# Mutating an antibody Fv against a MerR family transcriptional regulator

The target was a MerR family transcriptional regulator, with this sequence: MKHSPEFNDIIMSLDELISACGQERQWVIELIEENIIEYDVPEREQFTGYQLTTVRRASRLSRDFEASVPAIGLILELLAEVEQLRQLKRQLDMQAPVIEINIEHLK

The starting Fv, its heavy chain (HC) and light chain (LC) each numbered sequentially: VH: EVQLVQSGAEVKKPGSSVKVSCKASGYTSTLLTIHWVRQAPGQGLEWIGYISPSLGLIKYAQKFQGRVTLTSDKSTSTAYMELSSLRSEDTAVYYCARLLQPDRGMDVWGQGTTVTVSS VL: DIQMTQSPSSLSASVGDRVTITCRASEHIGKKLSWYQQKPGKVPKLLIYNADSLEEGVPSRFSGSGSGTDFTLTISSLQPEDVATYYCQHISLSTSTFGQGTRLEIK

Predicted structure:
């Protein structure tokens, strides 16, 4: 299978996720408890590449800010909200009329 | 479609042990996180503990610490609860239930196993 | 250990009434709370998870709210089939505790 940029093509167990991100098992389990990551296939307790991406973002926050897992959860939630607001803004900008202003007339 | 099927009713003497089984069946044979809960006649629900093979975790309620042992057998998709040093107040219906995600509730329950402790 | 205290222990209400049952945790548990319905001789049935999320197949007259220590289950318009005992449950990777239950009857 060719790896694609869509992370949903990658399915992994908890052990495989831990190996792929290089983090301590207990820390990854804490991410699960705080709902920072979740099973994408709950009936098999499996994750997608999306969850690996989240673990890597959490790892960077832990390293860069010495943030606790609860703090990481809040930061990631806020970043998701910001992205939603940015997407809404882009939608509104695409609907707005384009206004061209001739700067030469402004002196 | 997913079912948890428990072993049959048991009548036990004080001081003995009981071992209740909980077998997962349906599409998936994967053994999941299984919680154990009991209910004495006319009483409320009481959490006993859980076993999660994938997380490598086993936890017990303080009340049962030292008397309960939770195990599982991945090859048969079966979880077990063993309760030792039985007393008359251990008379109850014992349930197993699965938990798919930590932030979700227990969505599938076994049918219950009646354990009667009498002399 | 976390204690979960339900109020009231029992109540009677008429069909069509709005019914409110509360659950209080002895310490902050975030939204890690579920509600269950148990009819006589039946196994418990999950109604609400994560404090306010309705389980699939549960009638929309059921709702949950709360965060931290104080949680509420509401039945907007009581139906005869809602006669049951209701339990709240705190659940985490460390421990779990049920409330003592609330018996609901029709007048």

All structures and binding outcomes here were estimated by computation, and none was measured.

## Step 1: LC L93N

We began in CDR-L3, where LC L93 lay against E33, on a target helix, and made a backbone hydrogen bond to it. With asparagine in its place, the design ranked lower than the parent sequence, the one it was made from.

The asparagine still touched target E33 and gained a hydrogen bond to E34, but the backbone bond disappeared. Farther away, HC P102 left target I32, and the CDR-H1 contacts shifted. The new polar contact probably did not repay those losses, and we kept leucine.

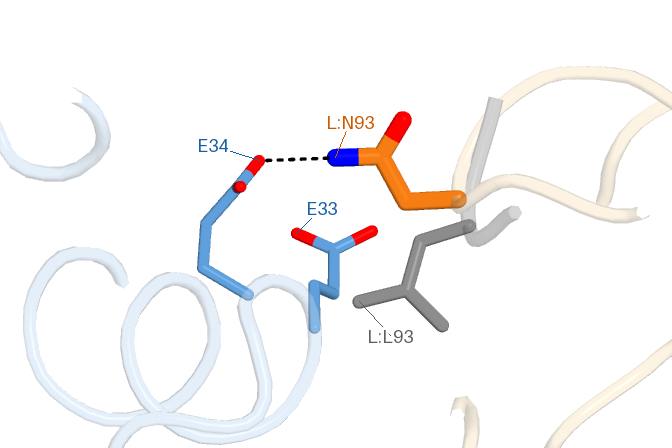
LC L93N near target E33 and E34, with the old binder laid onto the new pose, the old side chain gray, the new one orange and target residues blue. Only one of the repeated predictions is pictured each time, with dashes for its possible hydrogen bonds; some don't hold up in repeat predictions, and the text doesn't count them.

## Step 2: HC L32Y/Q101Y with LC S94K

Next came three mutations together. HC L32, in CDR-H1, rested on target E43 and E45. HC Q101, in CDR-H3, lay against target Y39 and hydrogen-bonded to its backbone, while LC S94 only grazed E33.

Predicted binding was greatly reduced, and the complex could no longer be modelled reliably. Tyrosines may have crowded two occupied sites, but we could not single out any one mutation. The parent sequence stayed.

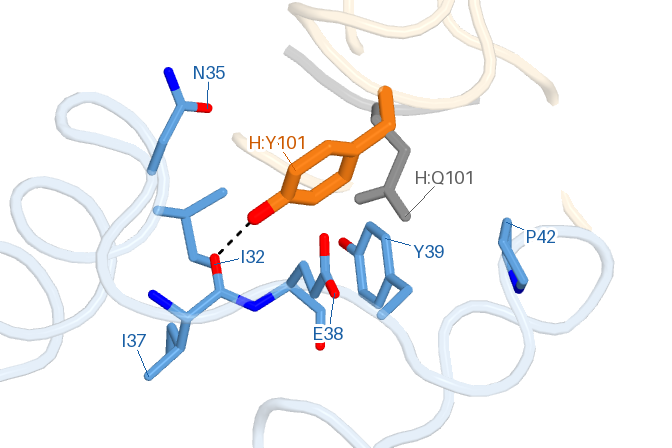
HC Q101Y with target I32, N35, I37, E38, Y39 and P42.

## Step 3: HC L55W

In CDR-H2, HC L55 sat at the edge of a largely hydrophobic target patch, brushing L14, R25, I29, I32 and Y39. Tryptophan here left predicted binding essentially unchanged.

The indole packed against target I29 and formed hydrogen bonds with Y39 and E45. CDR-H3 also gained contacts, and HC D103 was no longer close to the like-charged target E38. On paper that looked like progress, so the contacts did not explain the tie. We did not carry the mutation forward.

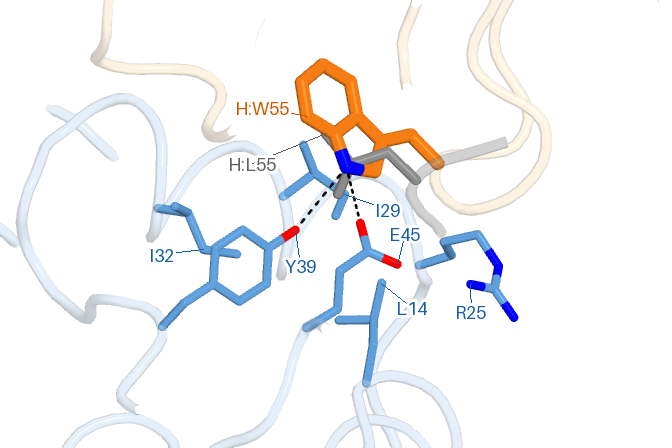
HC L55W with target L14, R25, I29, I32, Y39 and E45.

## Step 4: HC L32T/L100V with LC L93E

This step altered three packing residues: HC L32 on target E43 and E45, HC L100 on P42, and LC L93 on E33. The variant ranked far lower, with no dependable placement on the target.

Threonine and valine reach less far than leucine, and a glutamate at LC 93 would bring negative charge toward target E33 and E34. Either effect could have contributed. All three mutations were dropped.

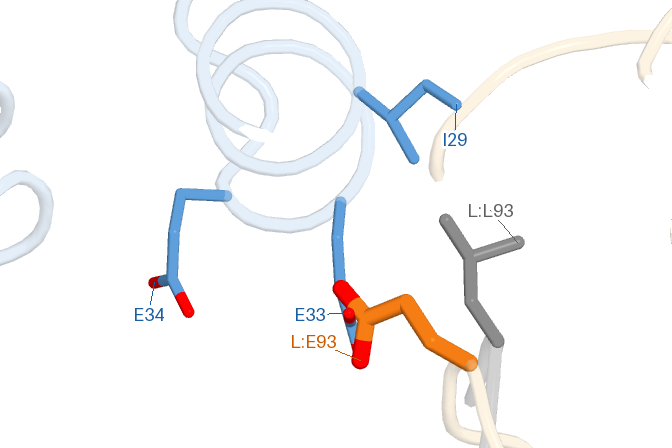
LC L93E near target I29, E33 and E34, with the variant laid onto the earlier design's pose.

## Step 5: HC S54R/P102S with LC S92R

HC S54, in CDR-H2, made a backbone hydrogen bond to target R25 and also bonded to E45. HC P102 sat on target I32, and LC S92 hardly reached E33. Replacing all three sharply reduced predicted binding and left the pose uncertain.

Arginines might seem natural partners for so many glutamates, but charge helps only where the side chain fits. Arginine may have been too long for the site at HC 54, or losing proline may have loosened CDR-H3. We stayed with the parent sequence.

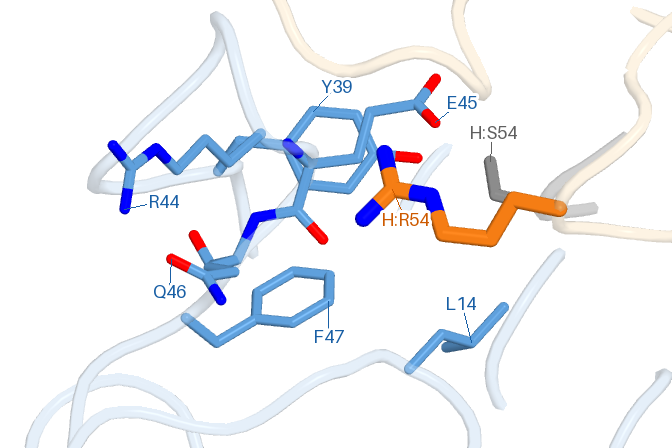
HC S54R near target L14, Y39, R44, E45, Q46 and F47, with the variant laid onto the earlier design's pose.

## Step 6: HC T33K

Here a single lysine replaced HC T33, a CDR-H1 residue in only marginal contact with target E45. The design ranked far below the parent sequence.

No trustworthy complex emerged, so we had no contacts to inspect. One inference was that this position had no room for a long, charged side chain, even near a glutamate. Threonine was retained.

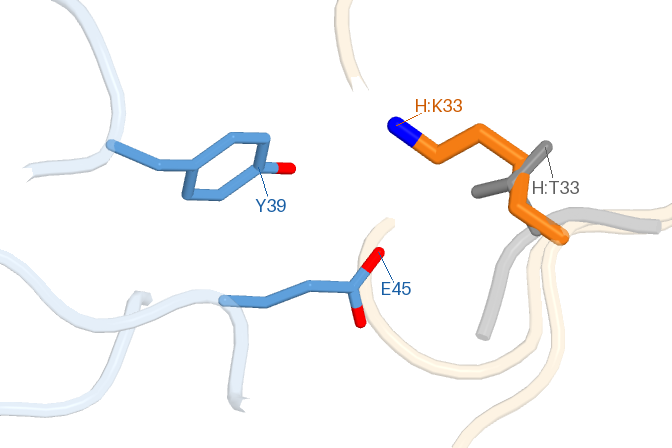
HC T33K with target Y39 and E45.

## Step 7: HC S54Y/L100R/Q101H

We returned to HC S54, bonded to target R25 and E45, together with HC L100 on P42 and HC Q101 on Y39. Once again, predicted binding fell steeply and the binding geometry was unresolved.

Both large replacements for HC S54 had now appeared in much poorer designs, consistent with a tight site. Each came with other mutations, though, and disturbing CDR-H3 could equally have been responsible. Nothing was kept.

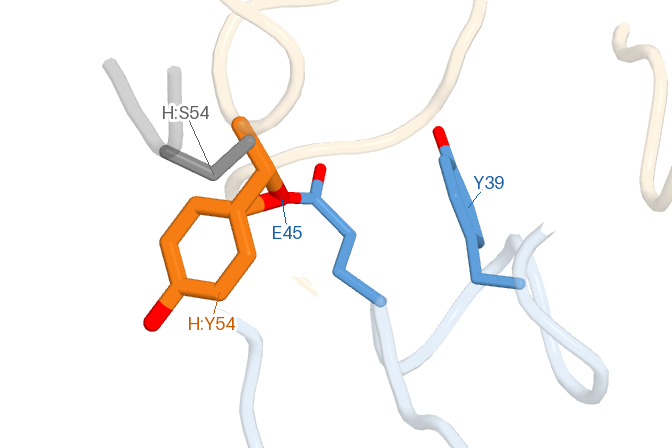
HC S54Y with target Y39 and E45.

## Step 8: HC L55F

Phenylalanine was tried at HC L55, the leucine that skimmed the patch around target L14, I29 and I32. This variant ranked lower.

Yet the ring packed against all those residues, and its backbone hydrogen-bonded to target R25. As with tryptophan, the contacts offered no clear explanation. Neither aromatic residue had turned extra contact into better predicted binding, so leucine remained.

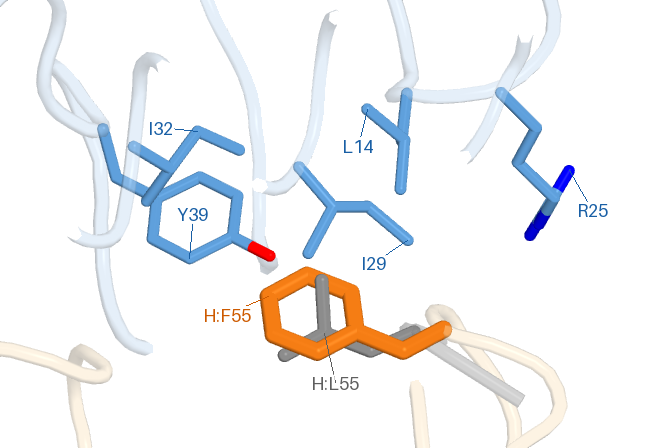
HC L55F with target L14, R25, I29, I32 and Y39.

## Step 9: HC L32H

This time HC L32, lying against target E43 and E45, was mutated on its own, to histidine. Predicted binding improved.

Histidine preserved that packing and added hydrogen bonds to the backbone of target P42 and E43. HC S54 also gained a hydrogen bond to target Y39. A compact ring able to both pack and donate hydrogen bonds probably suited this polar surface better than leucine did. This design became the parent sequence.

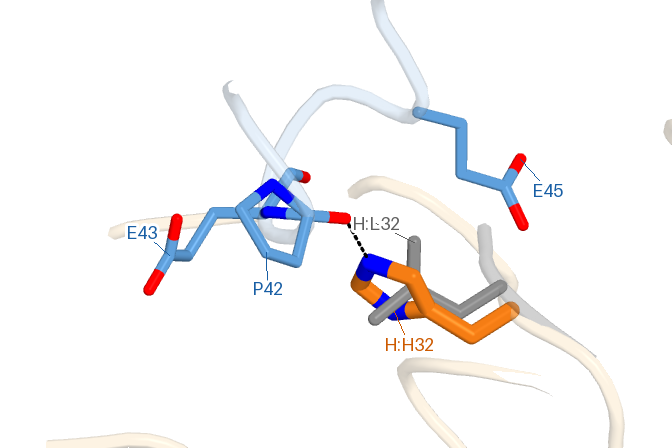
HC L32H with target P42, E43 and E45.

## Step 10: LC L93I

LC L93, with its packing and backbone bond to target E33, was exchanged for its isomer, isoleucine. The result ranked below the new parent sequence.

Isoleucine kept those interactions and reached target I29 as well, so the contacts did not account for the drop. Branching nearer the backbone may have suited the loop less well. We kept leucine.

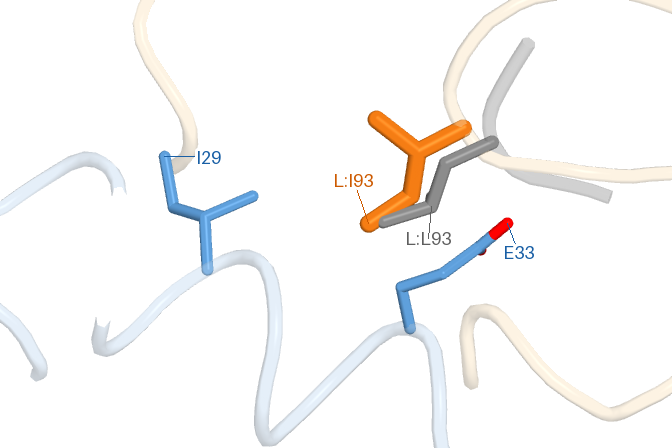
LC L93I with target I29 and E33.

## Step 11: HC T30V/T33S with LC S92W

These three positions were all on the fringe of contact: HC T30 near target E43 and E45, HC T33 near E45, and LC S92 near E33. Together, the mutations reduced predicted binding.

Valine settled against target E45, serine made no lasting contact, and tryptophan merely brushed E34. Meanwhile HC S54 lost its bond to target Y39, HC Q101 its packing on P42, and HC P102 its packing on I32. Small gains at the rim apparently came at the center's expense, though we could not say which mutation was responsible. The set was discarded.

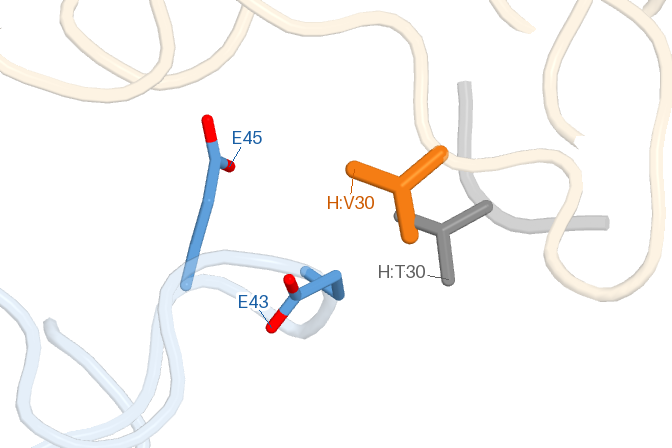
HC T30V with target E43 and E45.

## Step 12: HC Q101G

In the parent sequence, HC Q101 packed against target Y39 and P42 and hydrogen-bonded to the Y39 backbone. Removing its side chain produced a design that ranked far lower.

Glycine scarcely touched target Y39. The hydrogen bonds from HC H32 to the target P42 backbone and from HC S54 to Y39 vanished too. This suggested that glutamine helped seat the neighboring loops, although glycine's flexibility may have added to the cost. Glutamine stayed.

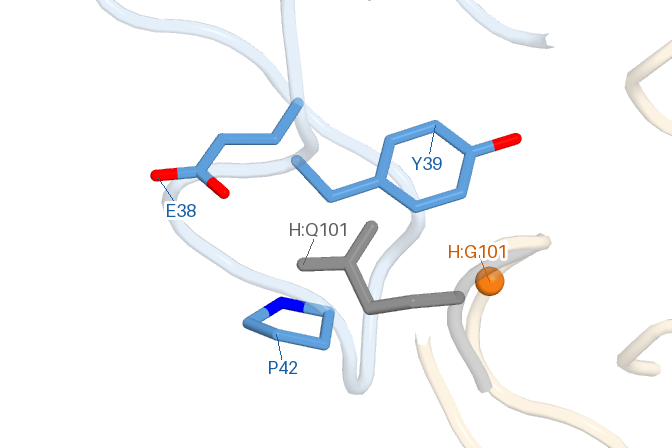
HC Q101G with target E38, Y39 and P42.

## Step 13: LC L93N

The mutation from step 1 came around again, now alongside HC H32, with LC L93 still packed and backbone-bonded to target E33. Predicted binding was reduced here too.

Asparagine again traded the backbone bond for a hydrogen bond to target E34. CDR-H2 gained some packing, but HC S54 lost its bond to target Y39 and LC K32 lost a salt bridge with E33. Since isoleucine had also ranked lower, leucine's particular shape seemed to matter beyond simple hydrophobicity. The parent sequence was unchanged.

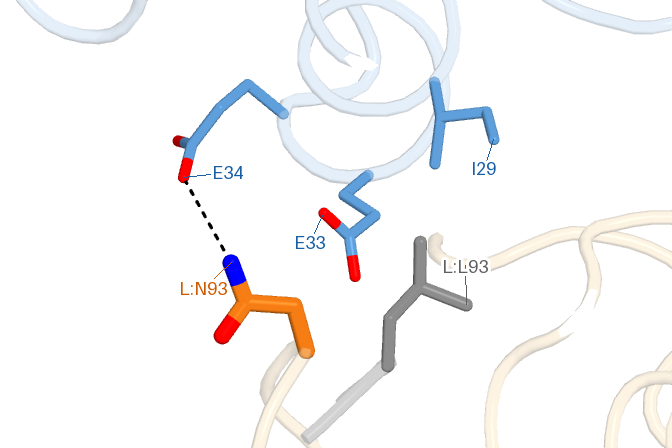
LC L93N with target I29, E33 and E34.

## Step 14: HC D103N

HC D103, in CDR-H3, lay against N35 in a target loop, with its negative charge close to that of E38. Asparagine, similar in shape but neutral, ranked higher.

It hydrogen-bonded to target N35 and to the backbone of I32 and E33. Next door, HC R104 formed a salt bridge with target E38, while HC H32 gave up its bond to P42. The likely benefit was replacing a repelled carboxylate with an amide that could donate hydrogen bonds. We carried this mutation into the parent sequence.

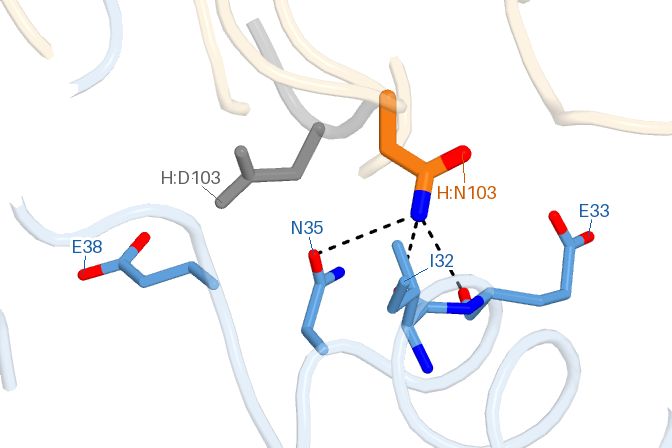
HC D103N with target I32, E33, N35 and E38.

## Step 15: HC T30K/N103R with LC S94H

HC T30 was barely in reach of target E43 and E45, and LC S94 of E33. They were mutated along with HC N103, which was bonded to target I32, E33 and N35. The combination improved predicted binding and was adopted.

Lysine packed against target R44 and E45 and formed a salt bridge with E45. Arginine kept the bond to the target E33 backbone and lay along E33 and N35, while histidine remained peripheral. HC L57 gained packing on target I29 and LC K32 a salt bridge with E34, although the bridge from HC R104 to E38 was lost. Long, positive side chains plausibly complemented this acidic surface, but no mutation could be credited alone.

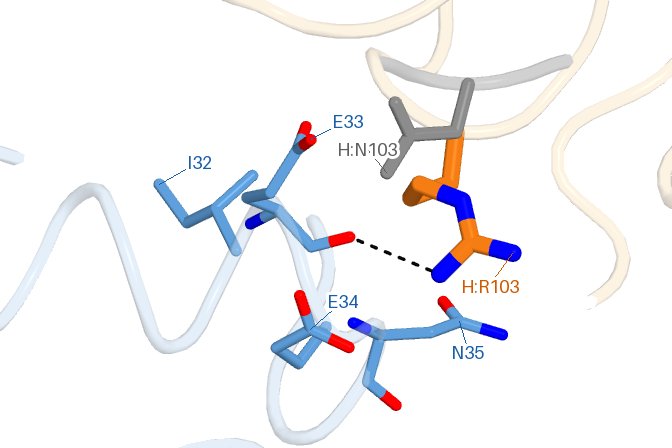
HC N103R with target I32, E33, E34 and N35.

## What the predictions favored

The best design carried HC T30K/L32H/D103R and LC S94H. It ranked far higher than the start, and its interface was modelled with confidence.

Its sequence was: VH: EVQLVQSGAEVKKPGSSVKVSCKASGYTSKLHTIHWVRQAPGQGLEWIGYISPSLGLIKYAQKFQGRVTLTSDKSTSTAYMELSSLRSEDTAVYYCARLLQPRRGMDVWGQGTTVTVSS VL: DIQMTQSPSSLSASVGDRVTITCRASEHIGKKLSWYQQKPGKVPKLLIYNADSLEEGVPSRFSGSGSGTDFTLTISSLQPEDVATYYCQHISLHTSTFGQGTRLEIK

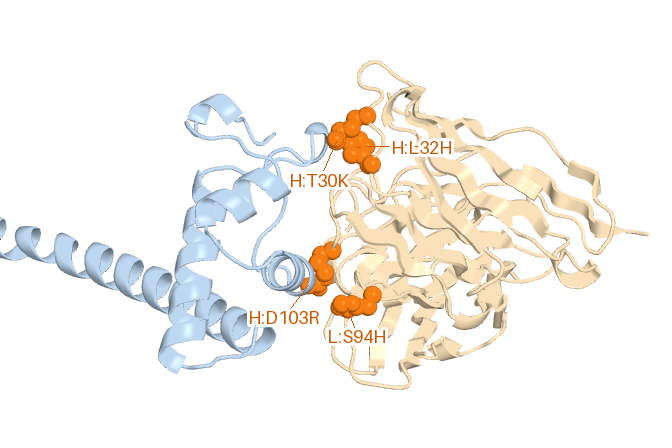
The whole final complex, with the target pale blue, the binder pale orange and side chains that differ from the start as orange spheres.

Around target Y39 to E45, the predictions favored side chains that both packed and made hydrogen bonds: glutamine at HC 101 and histidine at HC 32. Beside them, the small HC S54 bonded to target R25, Y39 and E45. Nonpolar contact came from HC L100 on target P42, HC P102 on I32 and Y39, HC L57 on I29, and LC L93 on I32 and E33, where leucine outranked both single substitutes.

Near target E33 to E38, the predictions preferred a hydrogen-bond donor to an acid at HC 103. The best design had arginine there, with LC K32 pairing with target E33 and E34, and HC K30 with E45.

They argued against lysine at HC 33, glycine at HC 101 and, less certainly, bulk at HC 54, while aromatics at HC 55 brought no gain. Overall, they favored positive charge where it had room to reach the target's glutamates, with the packing and backbone hydrogen bonds at the center preserved.